# Editing a minibinder against a type III secretion chaperone

Target, a type III secretion system chaperone from Alcaligenaceae: MDAYSLIELFGKESCINLSLGESGTVDLVFENGVTLTLEHDDPQDLLHCYVVLGRIPVEDGRRLTVYGDLLEANLFGHETDGATLGVDKHTGEVLLSWRLELLDANVSLLRNIVQKMVNVAVVWREYLGTVDRGDVKAPKISTKKEAPAGRAVPQGYDERPHGGSMRA

Starting binder, 75 residues: QLLSLSLFGYDDFPVIQRLATPDDDDGSITVRVYRPGDNSDGEEVILSAEEAAELGLTPRGRLAERKRREAEEAQ

Modelled complex:
């Protein structure tokens, strides 16, 4: 599917009017503060989906730790839900990205990618913000990723008051 | 989440879209603020350069910016 048609259809399914325009980009800000960009790479027939998560630390020890955490998260995509973490060394920015081949693309696939990336970006943005505050220890990424504020809705079959504490 | 799991039913969170118009000379940009639900027209709002940067909306097109940077280094 061509990039312009894909973006227009994605907007319609989301009940918003989207257009790449002359810039070949769409920038979307979600309520959680995540900014996601869709950028057309016409020569390669790609739609790049990306989020800037933060900046790499300037202090060497913390920077080394963050590099290791980024590389480990990329292994089999297990902490990125299939997206890729990367660093632009000229700007010091850490990006979450996904290369979508337009030949194989459809609106359902793009929606799934966007949903995954916004969810993952929240976790990694918080991690990078915490590391940037100096003496803060590296956060436990899996803990923040796993621990919604309690269970969302108690399972419909659980009639017991929540007095027997599950881990919070 | 605005445009995430509930793109079809959650309407309590605004969505912001940067418009394709060129930036003004002072770096301000025009965006459209959407409310999920009945009206997809949204409201046009002008953000200062500082507000746009805080939202991560500048620079426009990081792939294009990287390509421009690489072309300059090849000279």
């Amino acid at each position: 599917m061509d990039a312009y048609s894909l973006i227009e259809l994605f907007g319609k399914e989301s009940c918003i009017n989207l257009s790449l325009g002359e810039s070949g980009t769409v920038d979307l800000v979600f309520e959680n503060g995540v900014t996601l960009t869709l950028e057309h790479d016409d020569p390669q027939d790609l739609l790049h989906c990306y989020v800037v998560l933060g900046r790499i630390p300037v202090e060497d020890g913390r920077r080394l730790t963050v590099y290791g955490d980024l590389l480990e998260a990329n292994l089999f995509g297990h902490e990125t839900d299939g997206a890729t973490l990367g660093v632009d060394k000229h700007t010091g920015e850490v990006l979450l990205s996904w290369r979508l081949e337009l030949l194989d693309a459809n609106v359902s696939l793009l929606r799934n990618i966007v949903q995954k990336m916004v969810n993952v970006a929240v976790v990694w943005r918080e991690y990078l913000g915490t590391v940037d505050r100096g003496d803060v220890k590296a956060p436990k990424i899996s803990t923040k990723k796993e621990a919604p504020a309690g269970r969302a809705v108690p399972q419909g079959y659980d009639e017991r008051p929540h007095g027997g504490s599950m881990r919070a | 989440q605005l445009l995430s799991l509930s793109l079809f039913g959650y309407d309590d969170f605004p969505v912001i879209q940067r418009l394709a118009t060129p930036d003004d000379d002072d770096g301000s940009i025009t965006v459209r603020v959407y409310r999920p639900g009945d009206n997809s027209d949204g409201e046009e709002v002008i953000l200062s350069a500082e507000e746009a940067a805080e939202l991560g909306l500048t620079p426009r097109g990081r792939l294009a910016e990287r390509k421009r940077r690489e072309a300059e280094e090849a000279q």

The binder's first strand lay along target Asp27 to Glu31, beside a hydrophobic patch around target Ile16 and Leu28. Its second helix began against target Glu39 and Tyr50, with the target's acidic Asp41, Asp88 and Glu93 nearby. All structures and binding outcomes here were computed, and none was measured.

Each candidate was compared with the working design, the best so far. Edited residues are the binder's, and their contact partners are the target's.

## The second helix and the loops

The first candidate had arginine in place of Leu3, asparagine in place of Asp41 and leucine in place of Arg69. Binder Leu3 and Asp41 had only grazed the target, while Arg69 paired with target Asp88. Predicted binding held steady, and the edits were dropped. Leu69 still touched target His90, and the lost salt bridge seemed dispensable here.

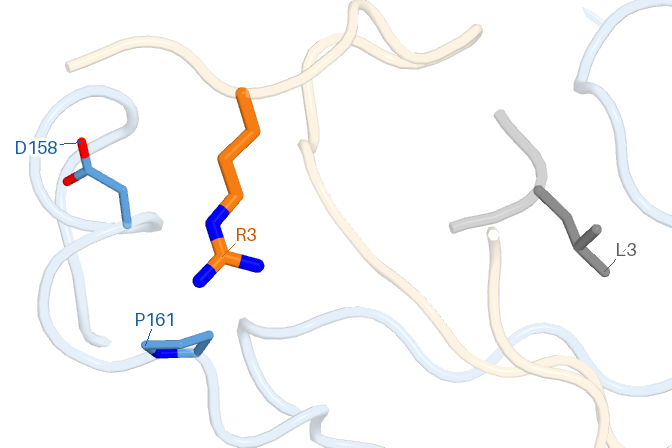
Arginine (orange) in place of Leu3 (gray), with target Asp158 and Pro161 (blue) and the old binder overlaid on the new pose. Here and below, any dashes link polar atoms that lie close in one sampled model; only those that persist from model to model count as bonds in the text.

Next came proline in place of Arg62, which had hydrogen-bonded through its backbone to target Glu39 and Tyr50 and formed a salt bridge with Glu93. This variant was a far weaker binder in the model. Those bonds vanished, as did the backbone bonds from binder Leu63 and Ala64 to target Glu39. Proline lacks an amide hydrogen and probably disrupted how the helix's first turn met that carboxylate.

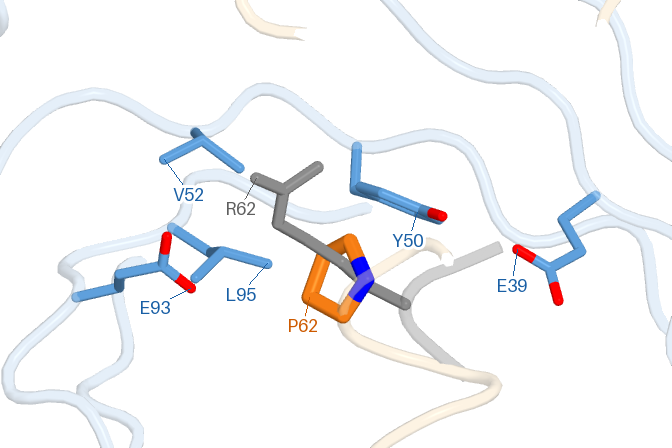
Proline in place of Arg62, with target Glu39, Tyr50 and Glu93.

With isoleucine in place of Leu57, which rested against target Asp27, the binder was expected to bind more strongly, and the edit was kept. Ile57 had the same partner in a shifted pose, so the contacts did not explain the gain.

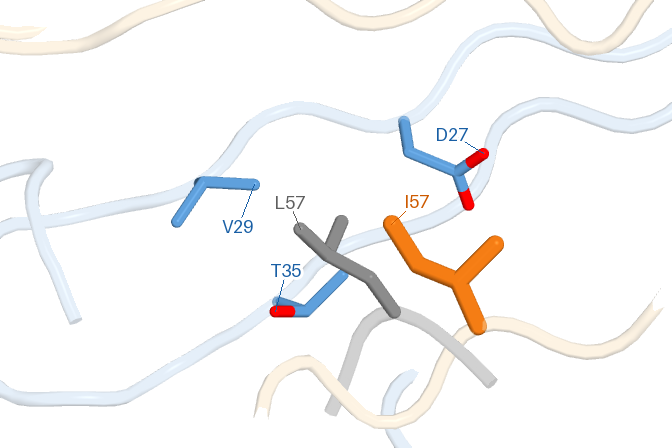
Isoleucine in place of Leu57, with target Asp27, Val29 and Thr35.

## The first strand and the hydrophobic patch

Once valine stood in place of Pro14, which lay against target Val29, the binder was predicted to bind as before, and proline stayed. Valine lost the packing but kept the backbone bond to Val29, perhaps the more important contact.

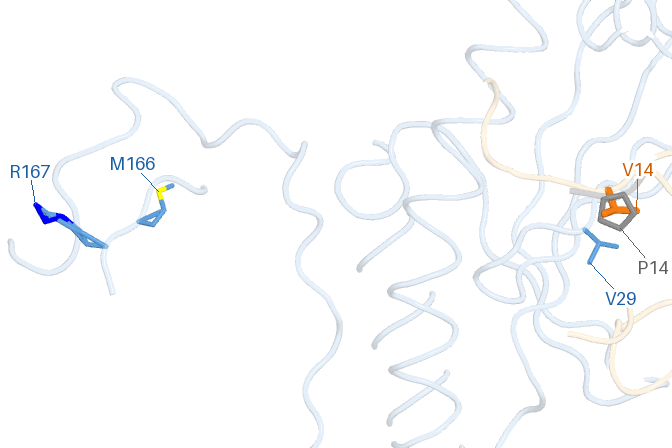
Valine in place of Pro14, with target Val29.

Another candidate carried leucine in place of Phe8, serine in place of Tyr10 and alanine in place of Val15. Phe8 had touched target Phe30, Tyr10 nothing consistently, and Val15 target Ile16, Leu18 and Leu28. It underperformed the working design in predicted binding. Leu8 and Ala15 scarcely reached the target, suggesting that lost hydrophobic packing was the cost.

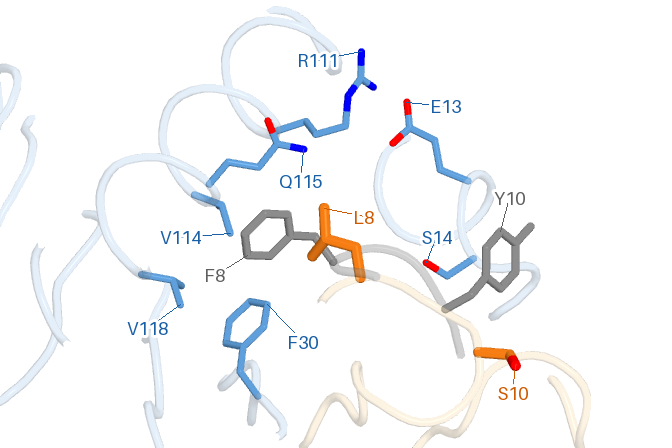
Leucine in place of Phe8 and serine in place of Tyr10, with target Ser14 and Phe30.

Tryptophan in place of Val15, on that same patch, came with threonine in place of Tyr10 and tyrosine in place of Ser40, a backbone partner of target Asn17. Together they lowered predicted affinity. All three found packing partners, Trp15 reaching target Phe10, but binder Gln17 lost its bond to target Leu20. The added bulk may have displaced the strand.

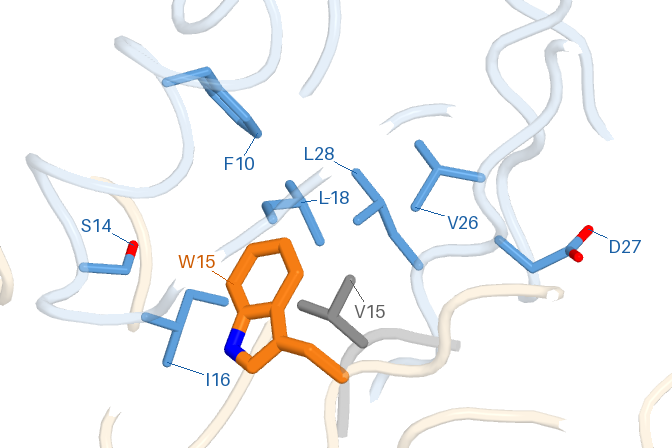
Tryptophan in place of Val15, with target Phe10, Ile16 and Leu28.

## The target's acidic surface

Tyrosine was tried in place of Arg62, the partner of target Glu93, and modelled binding dropped. Tyrosine kept the backbone bonds and hydrogen-bonded to target Asp88, Thr91 and Glu93. These neutral contacts apparently could not replace a positive charge among carboxylates.

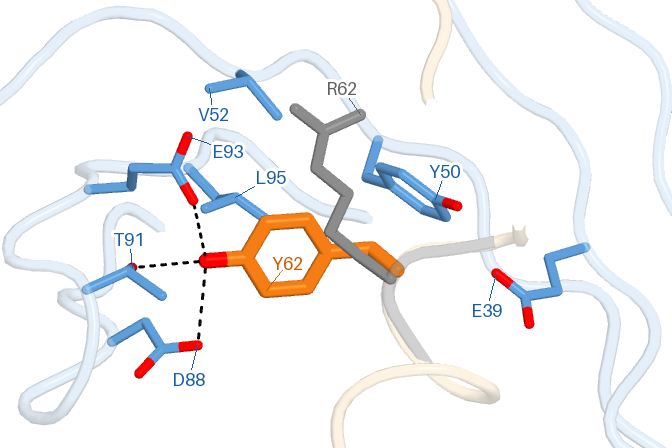
Tyrosine in place of Arg62, with target Tyr50, Asp88 and Glu93.

Histidine in place of Gly9, tyrosine in place of Gly61 and histidine in place of Arg69 followed. Gly9 had brushed target Ser14, Gly61 had skimmed Thr25, Glu39 and Tyr50, and Arg69 had engaged Asp88 and His90. This variant was computed to be a much weaker binder. His9 met target Glu31, but His69 had no lasting contact, and binder Arg62 lost its bond to target Glu39. Crowding at position 61 was one possible cause, though no edit was isolated.

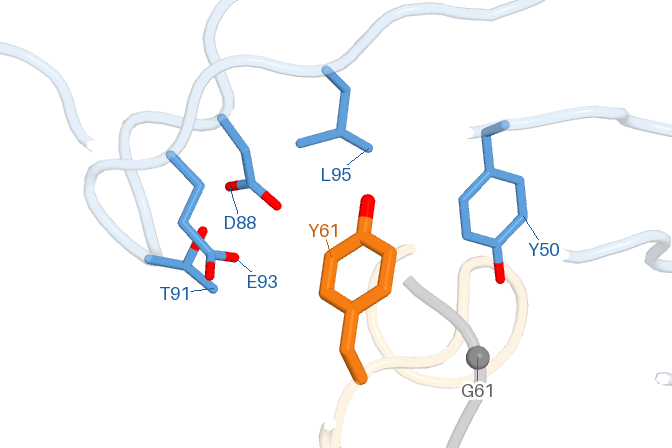
Tyrosine in place of Gly61, with target Tyr50 and Glu93 and the old binder overlaid on the new pose.

## The first strand and the loops

The next candidate combined valine in place of Pro14, asparagine in place of Gln17 and histidine in place of Gly56. Pro14 had paired with target Val29, Gln17 had bonded to the backbone of target Ser19 and Leu20, and Gly56 had no regular partner. So edited, the binder was expected to bind more strongly, and it became the working design. Asn17 bonded to the backbone of target Ser19 and Thr25, and His56 reached target Val52. Since Val14 alone had been neutral, the gain probably involved one or both of the other edits.

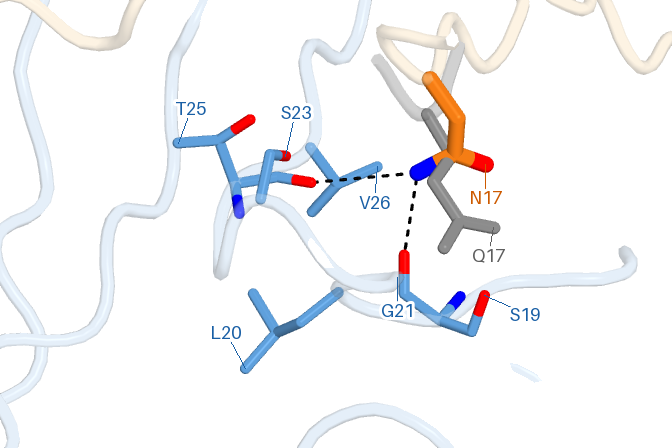
Asparagine in place of Gln17, with target Ser19, Leu20 and Thr25.

Once arginine stood in place of Phe13, which nestled among target Ile16, Leu28 and Phe30, the modelled binder held more loosely. Arginine made only glancing contacts, and binder Val15 and Pro36 came away from target Ile16. A charge presumably suited this greasy patch poorly.

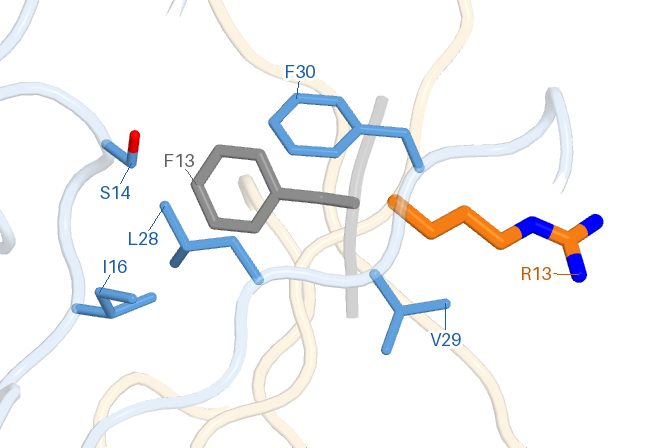
Arginine in place of Phe13, with target Ile16, Leu28 and Phe30.

Another candidate carried leucine in place of Phe8, glutamate in place of Asn17 and valine in place of Glu44. Of these, only Asn17 had been firmly engaged, with target Ser19 and Thr25. Predicted binding fell below that of the working design. Leu8 found target Phe30, but Glu17 lost the hydrogen bonds, plausibly because a carboxylate cannot donate to backbone carbonyls.

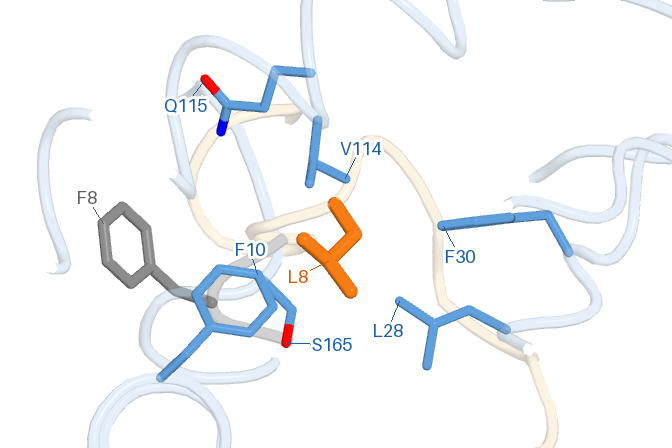
Leucine in place of Phe8, with target Phe30 and the old binder overlaid on the new pose.

Then came alanine in place of Tyr10, asparagine in place of Asp12 and glycine in place of Ala64. Tyr10 had been free of the target, while the backbones of Asp12 and Ala64 bonded to target Glu31 and Glu39 respectively. The edits left predicted affinity about unchanged and were not kept. Asn12 lost its bond, apparently at little cost, while Gly64 kept one that needs no side chain.

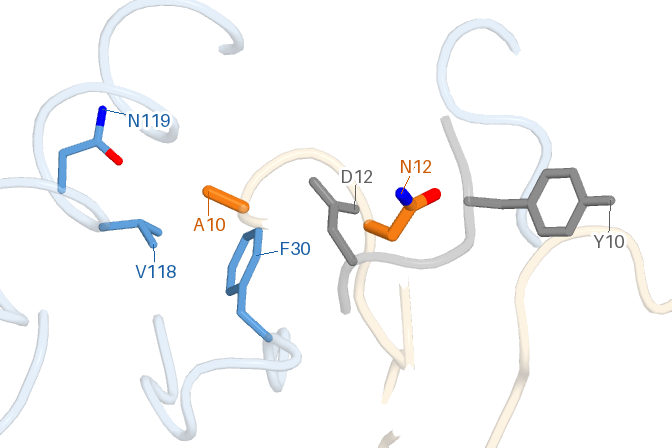
Alanine in place of Tyr10 and asparagine in place of Asp12, with target Phe30 and the old binder overlaid on the new pose.

## The polar contacts and the rim

Glycine was tried in place of Arg18, with asparagine in place of Gly61 and leucine in place of Arg62. The arginines had paired with target Asp27 and Glu93 respectively, and Gly61 lay near target Tyr50. Modelled binding dropped steeply. The binder could not be placed reliably, leaving no contacts to interpret, though removing both charges may have contributed.

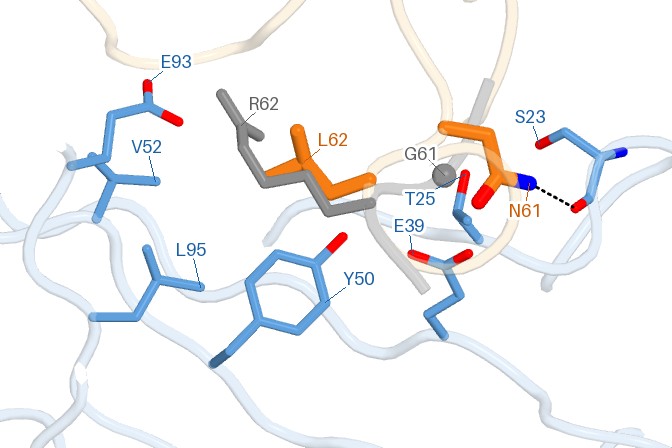
Leucine in place of Arg62 and asparagine in place of Gly61, with target Glu39, Tyr50 and Glu93.

The variant with glutamine in place of Tyr34, whose ring leaned on target Asn17, was predicted to be about equally effective, and tyrosine stayed. Glutamine only brushed that residue, and binder Val15 lost contact with target Ile16, so neither contact seemed essential.

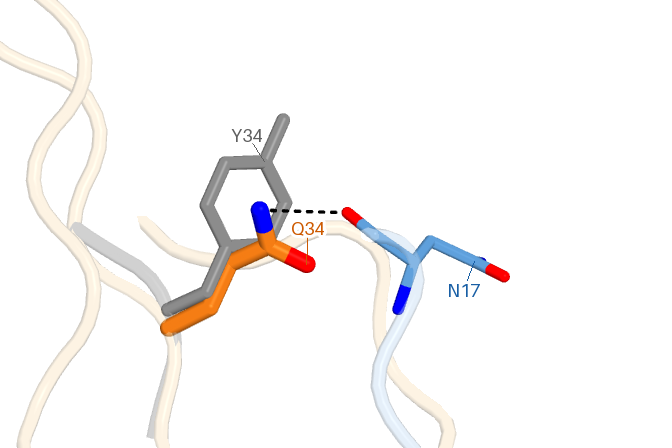
Glutamine in place of Tyr34, with target Asn17.

Leucine in place of Phe8 was next combined with aspartate in place of Asn17 and asparagine in place of His56. Phe8 had grazed target Ser14 and Arg111, Asn17 had bonded to Ser19 and Thr25, and His56 had rested on Val52. So edited, the binder was expected to bind less strongly. Asn56 kept its contact, but Asp17 lost its bonds, as glutamate had. An acid there was a likely culprit, although both candidates also carried Leu8.

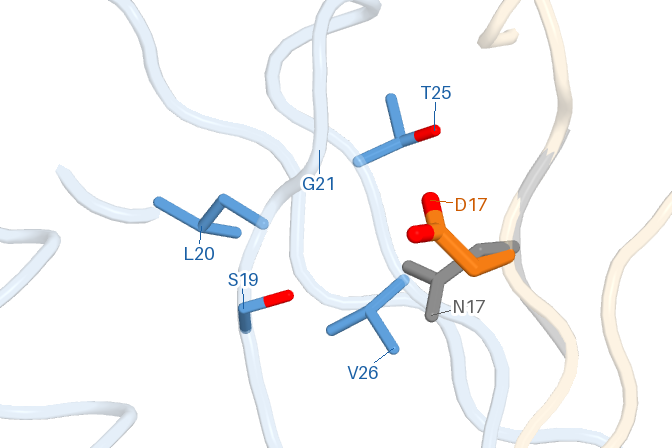
Aspartate in place of binder Asn17, with target Ser19 and Thr25.

Once valine stood in place of His56, against target Val52, the binder was predicted to bind as before, so histidine remained. Valine made the same contact, suggesting that no ring was needed.

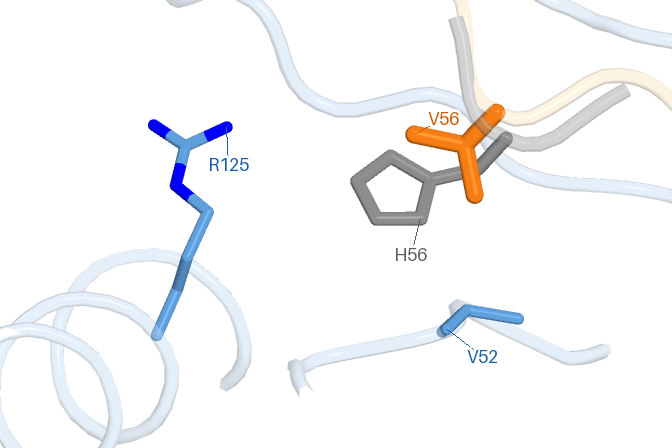
Valine in place of His56, with target Val52 and Arg125.

The candidate carrying tyrosine in place of His56, again at target Val52, roughly matched the working design in predicted binding and was not kept. Tyrosine also reached target Arg125, with no evident benefit.

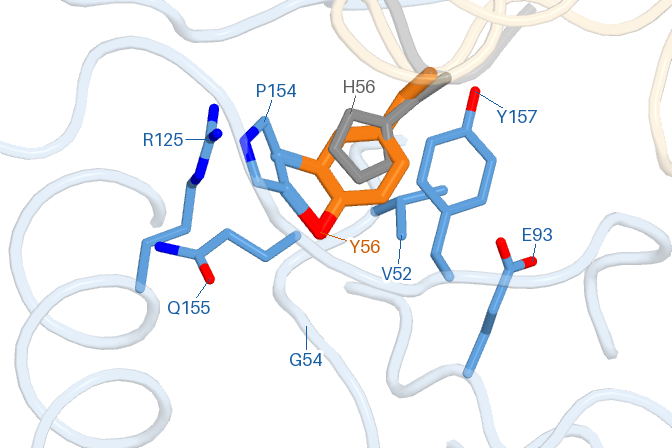
Tyrosine in place of His56, with target Val52 and Arg125.

## The whole interface

The best design had valine in place of Pro14, asparagine in place of Gln17, histidine in place of Gly56 and isoleucine in place of Leu57. Its interface was modelled with confidence, and its predicted binding was far better than the starting binder's.

Final binder: QLLSLSLFGYDDFVVINRLATPDDDDGSITVRVYRPGDNSDGEEVILSAEEAAELHITPRGRLAERKRREAEEAQ

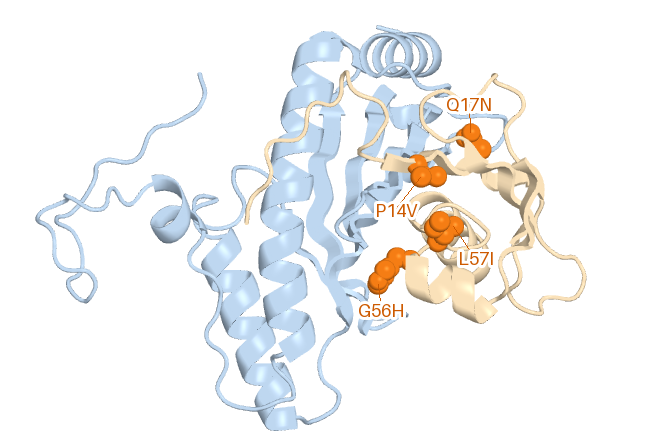
The final complex, with the target pale blue, the binder pale orange and side chains that differ from the start as orange spheres.

The predictions favored a binder anchored in two places. One was a strand paired with the backbone of target Asp27 to Glu31. It offered hydrophobic Phe13 and medium-sized Val15 to the patch around target Ile16, a neutral amide at position 17 to the target's backbone, and Arg18 to target Asp27. The other was the start of a helix, with the backbone of binder residues 62 to 64 bonded to target Glu39 and positively charged Arg62 paired with target Glu93. Between them, isoleucine was preferred to leucine at binder position 57, while position 56 accepted histidine, valine or tyrosine.

The predictions argued against arginine at binder position 13 and proline or tyrosine at 62. Less certainly, because these edits came in groups, they also disfavored very small or very large residues at 15, acids at 17 and replacing Gly61.